The target is acylphosphatase: MNEQQQTRLTATVTGTVQGVGFRYYTRKRALALGLSGIASNRADGSVLIVAEGADRAVHELASWLGSAAAPGRVNDVDGSYGAPTGEFTDFSTE

The starting nanobody, numbered sequentially along the chain: QVQLQESGGGSVQPGGSLTLSCAASGYGYRTLMSGWFRQAPGKENEGVAAINEVSGELTYADSVKGRFTISRDNAKDTVYLRMNSLKPEDTAIYYCASLAVNRRTGILKRYWGQGTQVTVSS

In silico complex, binder last:
Amino acid sequence: MNEQQQTRLTATVTGTVQGVGFRYYTRKRALALGLSGIASNRADGSVLIVAEGADRAVHELASWLGSAAAPGRVNDVDGSYGAPTGEFTDFSTE
Amino acid sequence: QVQLQESGGGSVQPGGSLTLSCAASGYGYRTLMSGWFRQAPGKENEGVAAINEVSGELTYADSVKGRFTISRDNAKDTVYLRMNSLKPEDTAIYYCASLAVNRRTGILKRYWGQGTQVTVSS
């Protein structure tokens, strides 16, 4: 794994993931991994995660999203990896 | 493309033990998470235990900590859930799950096994 390469994850997380602290803990984990991006509640009850940073760190966040550690219940994670845009300076929630 | 097959379910009395196995197969994928979920009658699906395949970190639901152990045998490409001190509340269909990325397309998806029944009763 080339830890110096930058990547971008865009993922939609479905399940019982709104109103349960999911965005808060996603941000906390992302910051601990040195990632920038955003976790956004969507009108359909899902959470959109966009994360940019070192390849290993972004993949590690994706793994955490599917784990038993996140609050609520994650049913599915649907996403893709791509080129970073550099648009984020922090990791926020909305 | 990713196929997961569970085994080891069954009936046991309270206080008993079972070990579940999940054999994985598939080509061209990088696995990021391997784990176990369960669904009891009339309840929502819940995560039980998982392996972060990037870091090696193990996670457990609070309800099973100290009683369940997740592990991997890399040579057999198999993930295990050792369940000790079983309670009637552990009765559920247990599903093996994988979160994996297609190496060619970069698409990330979760894959599920078909489930295995665990029943804990007198």

All structures and binding changes here are computed predictions, and none has been confirmed by measurement.

The first variant makes the CDR3 replacements I107L, K109R and R110M, which together are predicted to benefit binding. Binder position 107 only grazes the target either way. R109 forms a salt bridge to target D78 and a hydrogen bond to the G79 backbone, where the lysine made little contact. M110 gives up the arginine's hydrogen bonds to the target backbone at G66, V74 and N75, but rests against D76 and pairs backbone to backbone with V77. Better pairing along this target strand may explain the gain. All three replacements carry forward into the incumbent, the best design so far.

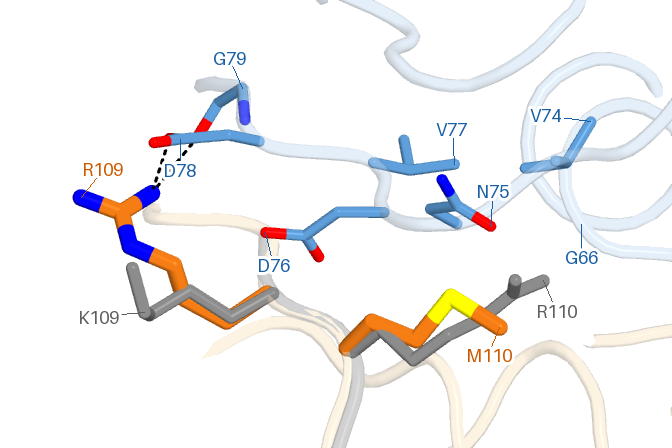
R110M and K109R near target G66 and V74 to G79, with old side chains gray, new ones orange and target residues blue. The close-ups each come from a single predicted structure, whose polar contacts are dashed; some don't hold up in repeat predictions, and the text doesn't count them.

Relative to the incumbent, L32N, E57L and T59L weaken the modelled association. In CDR1, N32 trades the leucine's packing against target H59 for hydrogen bonds to the H59 backbone and Y81. In CDR2, L57 loses the salt bridge to target R29, while L59 still meets target A69. The new polar contacts may not repay the cost of shedding water, but the effects cannot be separated.

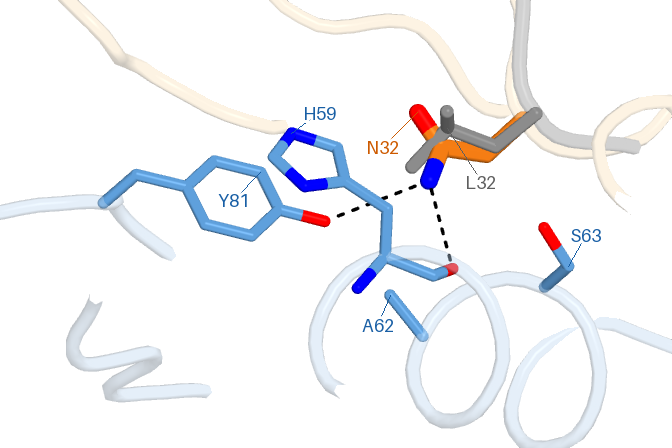
L32N beside target H59, A62, S63 and Y81.

Put simply, R30I, V54I and L99V are expected to leave the binder sticking about as before. I30 lets go of target H59, and the shorter V99 withdraws from target V77. Meanwhile I54 keeps the valine's contacts and adds target M1, and binder M110 picks up V77. Losses and gains plausibly cancel, and the incumbent stays.

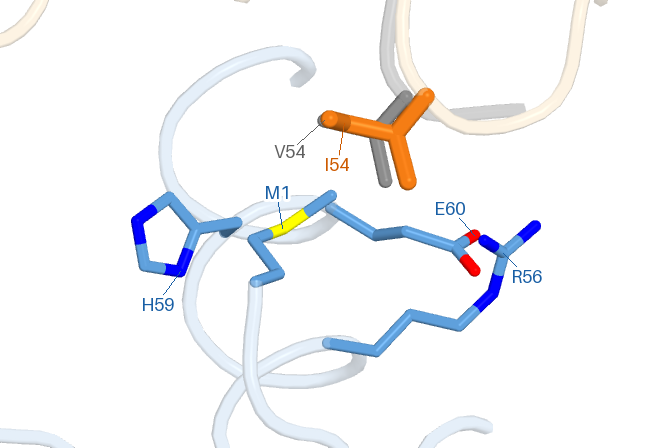
V54I among target M1, R56, H59 and E60.

Calculations indicate that L32A with G106A is roughly neutral toward complex formation, so neither is kept. A32 no longer reaches target H59 but retains the backbone hydrogen bond to S63. A106 preserves the backbone pairing with target Y81 and adds some packing there. Main-chain bonds need no particular side chain, which may be why alanine is tolerated.

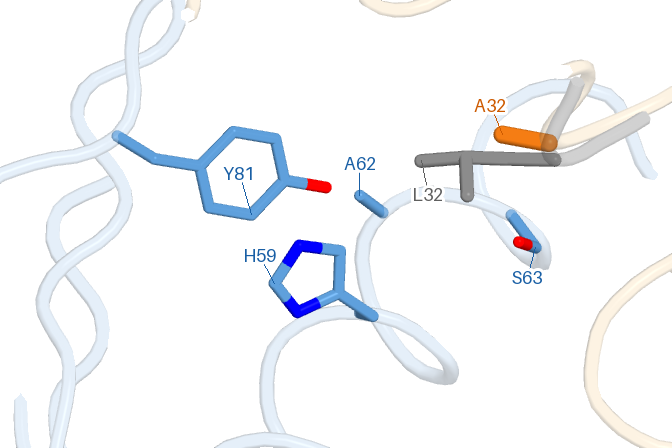
L32A with target H59, A62, S63 and Y81.

For predicted binding, the combination of N52G, S55Y and L107Y is very harmful. The tyrosines do find partners, Y55 at target R56 and E60 and Y107 at target S80. However, G52 loses the asparagine's hydrogen bond to target S63, and binder R30, L32 and V54 each lose a contact with the same helix. A flexible glycine near a bulky ring may unsettle how the loops sit there.

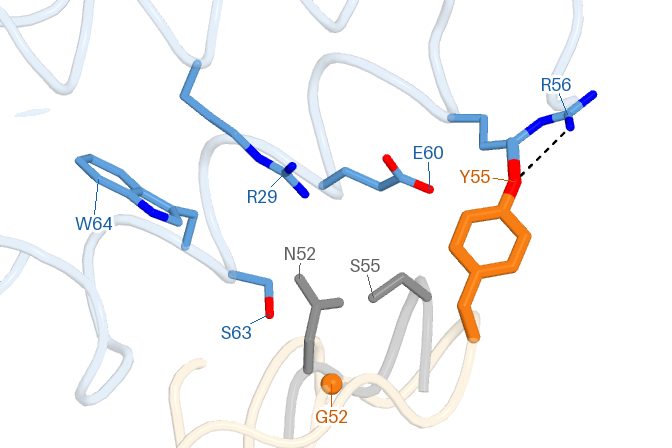
S55Y and N52G near target R56, E60, S63 and W64.

Against the incumbent, L32I, V54S and G106D leave the computed association essentially unaltered and are set aside. I32 keeps the leucine's contacts and adds target A62. S54 exchanges the valine's contacts along the helix for a hydrogen bond to target E60, and D106 maintains the backbone pairing with target Y81. Binder E57 also ends up near target E60, a like-charge approach that could offset any gain.

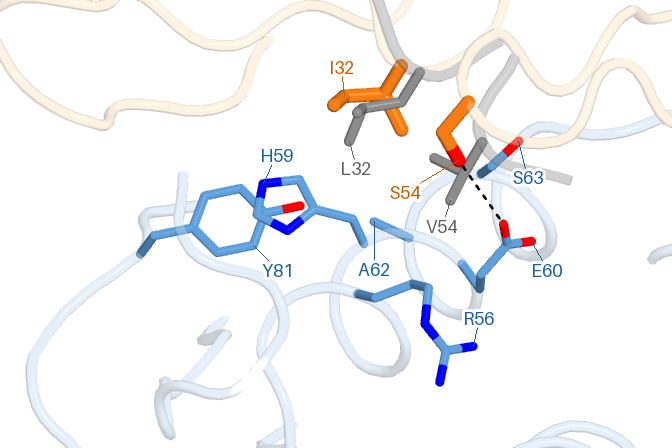
L32I and V54S near target R56, H59, E60, A62 and S63.

With R30I, V101P and L108V, the binder is predicted to stick far less tightly. I30 again loses target H59, which was tolerated earlier, so suspicion falls on CDR3. V108 retains the leucine's contacts with target G79 and Y81, but P101 scarcely reaches Y81, and binder G106 loses its backbone bond to that residue. Proline's constrained backbone may distort the loop that lines up with the target strand.

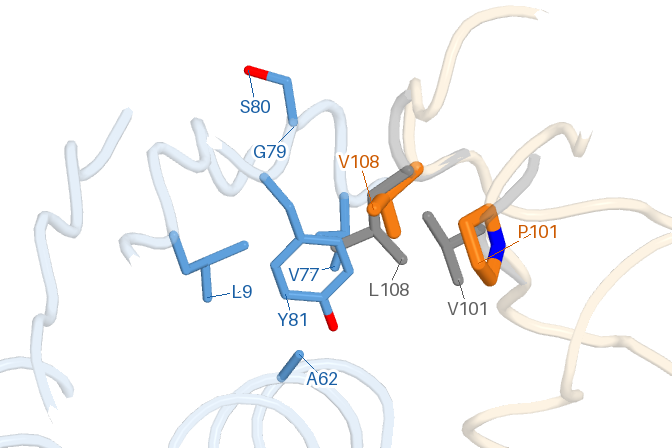
L108V and V101P near target V77, G79 and Y81.

In the calculations, R30Y, I51G and S55P disfavor complex formation. Y30 adds a hydrogen bond to target H59, P55 still lies against target E60, and G51 loses only a marginal contact. Nearby, though, binder N52 loses its hydrogen bond to target S63, and binder V54 shifts from target R56 and H59 toward S63. Glycine and proline together probably reshape CDR2.

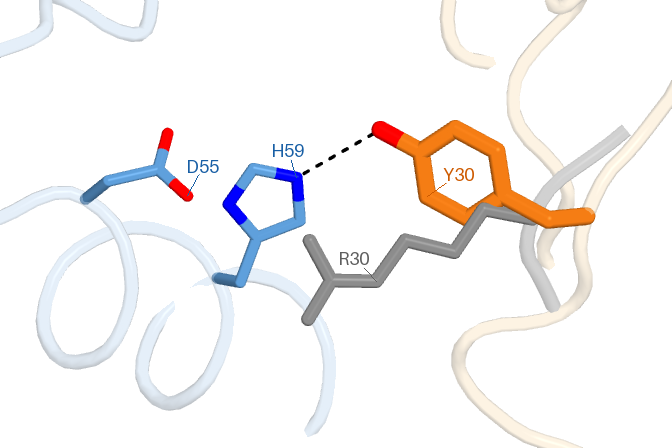
R30Y beside target D55 and H59.

For binding, R30H, N52R and G106S are predicted to be inconsequential, and the incumbent stands. H30 makes less contact with target H59, while S106 keeps the backbone bond to target Y81. R52 replaces a hydrogen bond with packing across target S63, W64 and S67, but brings its positive charge near target R29, which loses its salt bridge to binder E57. The extra packing may balance the poorer electrostatics.

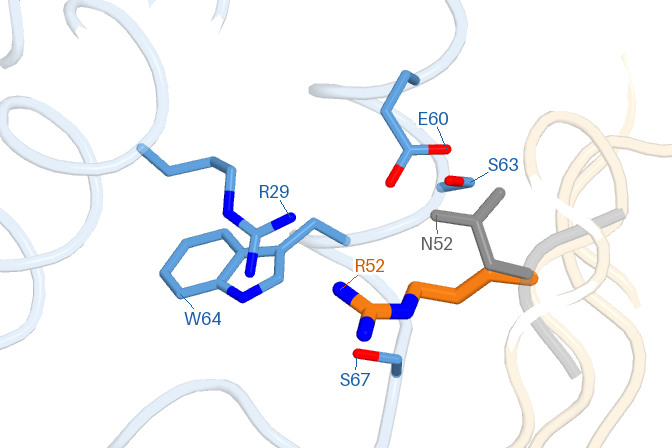
N52R among target R29, S63, W64 and S67.

Compared with the incumbent, V54I, S55N and L99V do not appreciably alter the modelled association and are not adopted. I54 covers the same stretch of helix without the backbone bond to target R56, and N55 hydrogen bonds to target E60 where serine simply leaned on it. V99 again retreats from target V77, but binder L108 and M110 both take up that contact, perhaps compensating.

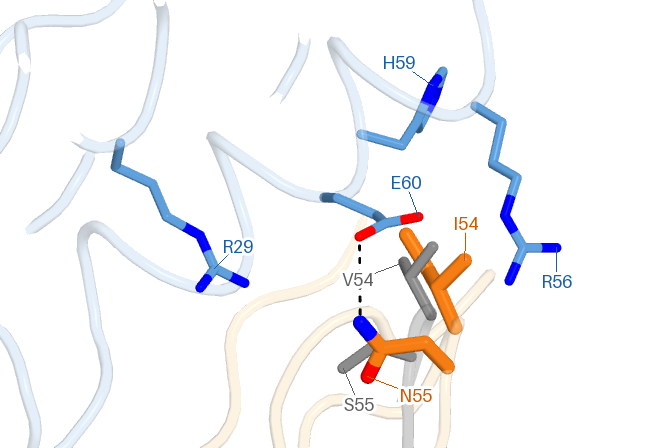
V54I and S55N near target R29, R56, H59 and E60.

Simply put, L107S and R109S give a binder expected to stick much as before. Position 107 remains peripheral, while S109 forfeits the salt bridge to target D78 and the hydrogen bond to G79. Those contacts therefore look dispensable, which hints, without proving it, that R110M mattered most in the first variant. The incumbent keeps L107 and R109.

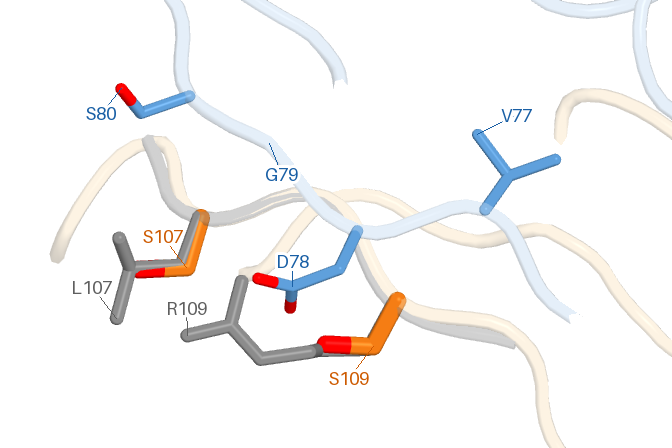
R109S and L107S along target V77 to S80.

The calculations indicate that L32F with A50R strongly disfavors complex formation. F32 extends beyond the leucine's contacts to target A62 and Y81. R50 spreads over target G66, S67 and A68, where alanine met only S67. Elsewhere, binder E57 loses its salt bridge to target R29, and binder V54 its packing against target R56. The larger side chains may wedge the binder out of position despite touching more of the target.

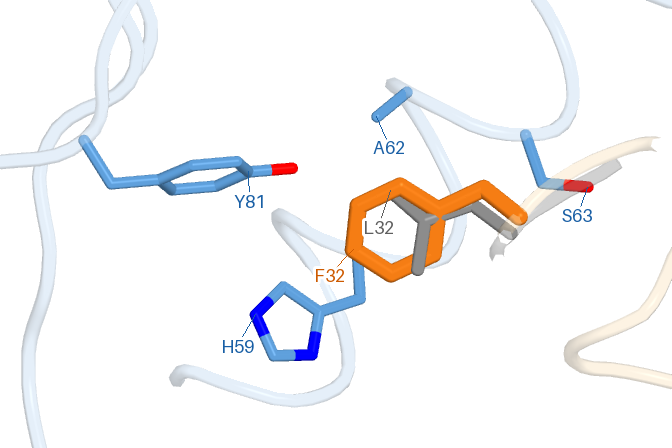
L32F beside target H59, A62, S63 and Y81.

For predicted binding, I51Q with L99V is beneficial, and this variant becomes the incumbent. Q51 only brushes target S63, as isoleucine did. V99 cedes target V77 to binder L108, while binder M33 gains contact with target S67 and binder E44 trades a hydrogen bond to target T16 for a salt bridge to R73. The replaced residues' own contacts do not explain the gain. L99V has also appeared in neutral variants, so the effect may be indirect and depend on the accompanying replacements.

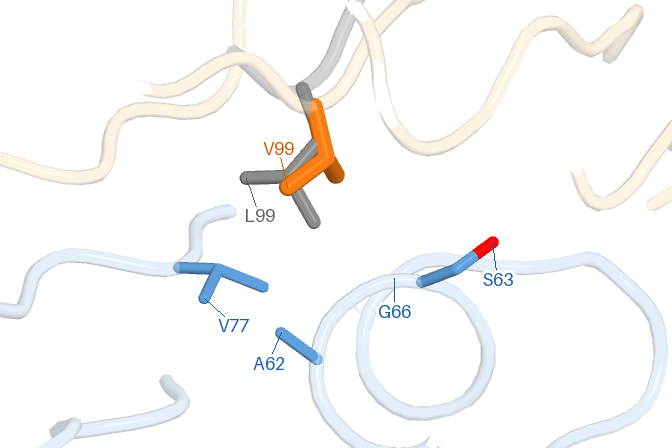
L99V near target A62, S63, G66 and V77.

Relative to this new incumbent, V54A, L107I and L108Y greatly weaken the computed association. A54 loses the backbone bond to target R56, and I107 stays marginal. Y108 keeps the leucine's contacts and reaches further, to target L9, A11 and A62. Yet binder M110 loses its packing against target V77, and binder W112 loses its hold on target N75. The ring may be prying the neighboring binder segment off the strand.

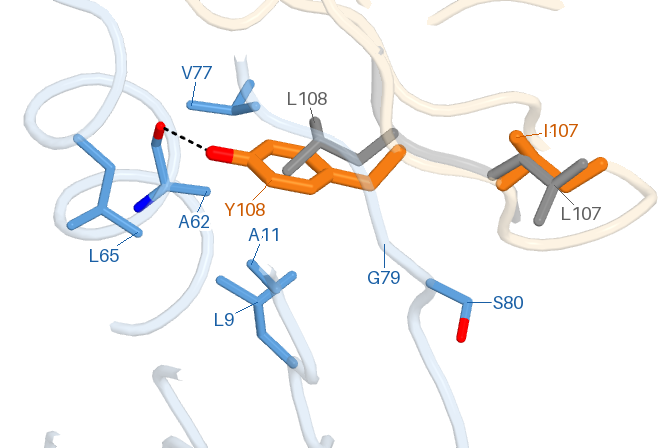
L108Y and L107I near target L9, A11, A62, V77 and G79.

With S55G, V101A and L108W, the binder is expected to stick much less tightly. G55 swaps packing for a backbone hydrogen bond to target E60, and A101 largely loses target Y81. W108, like the tyrosine, reaches target L9, A11 and A62, and the same contacts of binder M110 and W112 disappear. That repetition supports the idea that an aromatic is too large at 108, although V101A may contribute.

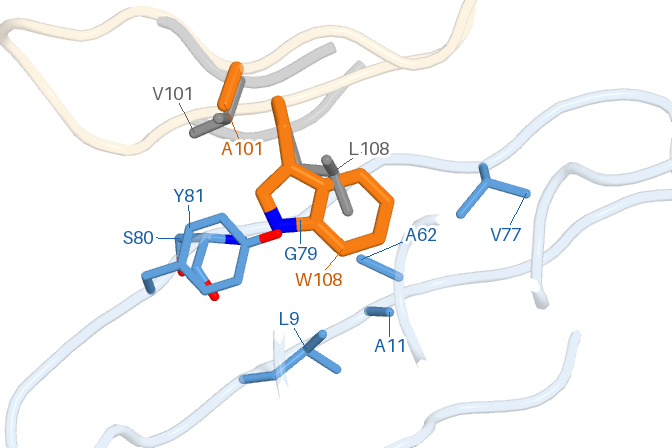
L108W and V101A near target L9, A11, A62, V77 and Y81.

By calculation, L32F with V54I strongly disfavors complex formation, so the incumbent remains. F32 again reaches target A62 and Y81, this time losing the backbone bond to S63. I54 keeps its packing but loses the backbone bond to target R56, and binder R30 and S55 slip off the helix. Since V54I was tolerated in earlier combinations and both F32 variants fare badly, phenylalanine is the likelier cause.

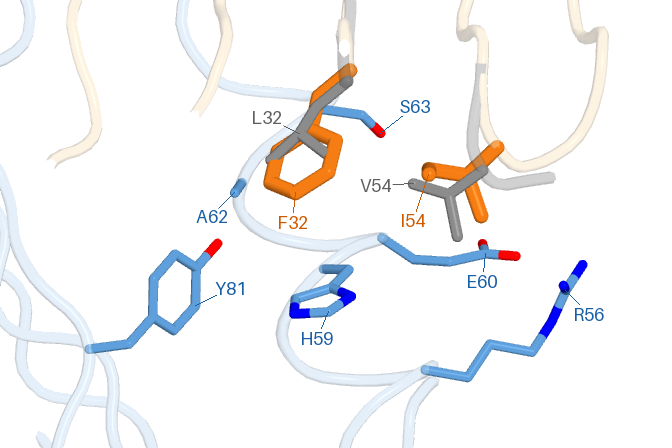
L32F and V54I near target R56, H59, E60, S63 and Y81.

The best design overall carries I51Q, L99V, I107L, K109R and R110M, and is predicted to bind far better than the start, with a confidently modelled interface: QVQLQESGGGSVQPGGSLTLSCAASGYGYRTLMSGWFRQAPGKENEGVAAQNEVSGELTYADSVKGRFTISRDNAKDTVYLRMNSLKPEDTAIYYCASVAVNRRTGLLRMYWGQGTQVTVSS

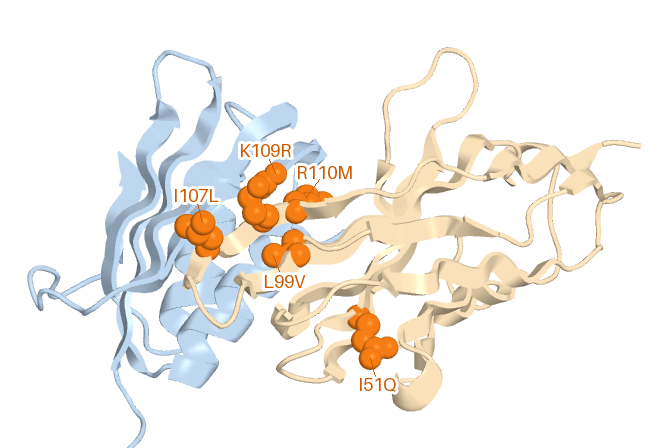
The whole final complex, with the target pale blue, the binder pale orange and side chains that differ from the start as orange spheres.

The predictions favor a binder that holds both a strand and a helix of this target. Along the strand, binder G106, L108 and M110 pair their backbones with target Y81, G79 and V77, and binder W112 meets target N75. The preferred side chains here are nonpolar and moderate in size: valine at 101 against target Y81, leucine at 108 and methionine at 110. Binder position 106 also accepts alanine, serine or aspartate, and 107 and 109 tolerate serine. Binder Q51 and V99 are favored as a pair despite making little direct contact.

On the helix, the predictions favor an aliphatic residue at binder position 32, by target H59 and S63. Binder N52 supplies hydrogen bonds, though arginine is tolerated there, and position 54 accepts valine, isoleucine or serine. The salt bridges to target R29 and D78 can each be lost without a clear net penalty.

The choices to avoid, all judged from combined replacements, are aromatics at binder positions 32 and 108, proline or alanine at 101, and probably new glycines or prolines in CDR2. In these models, extra contact from a bulky side chain tends not to pay when neighboring residues lose their hold on the strand or helix.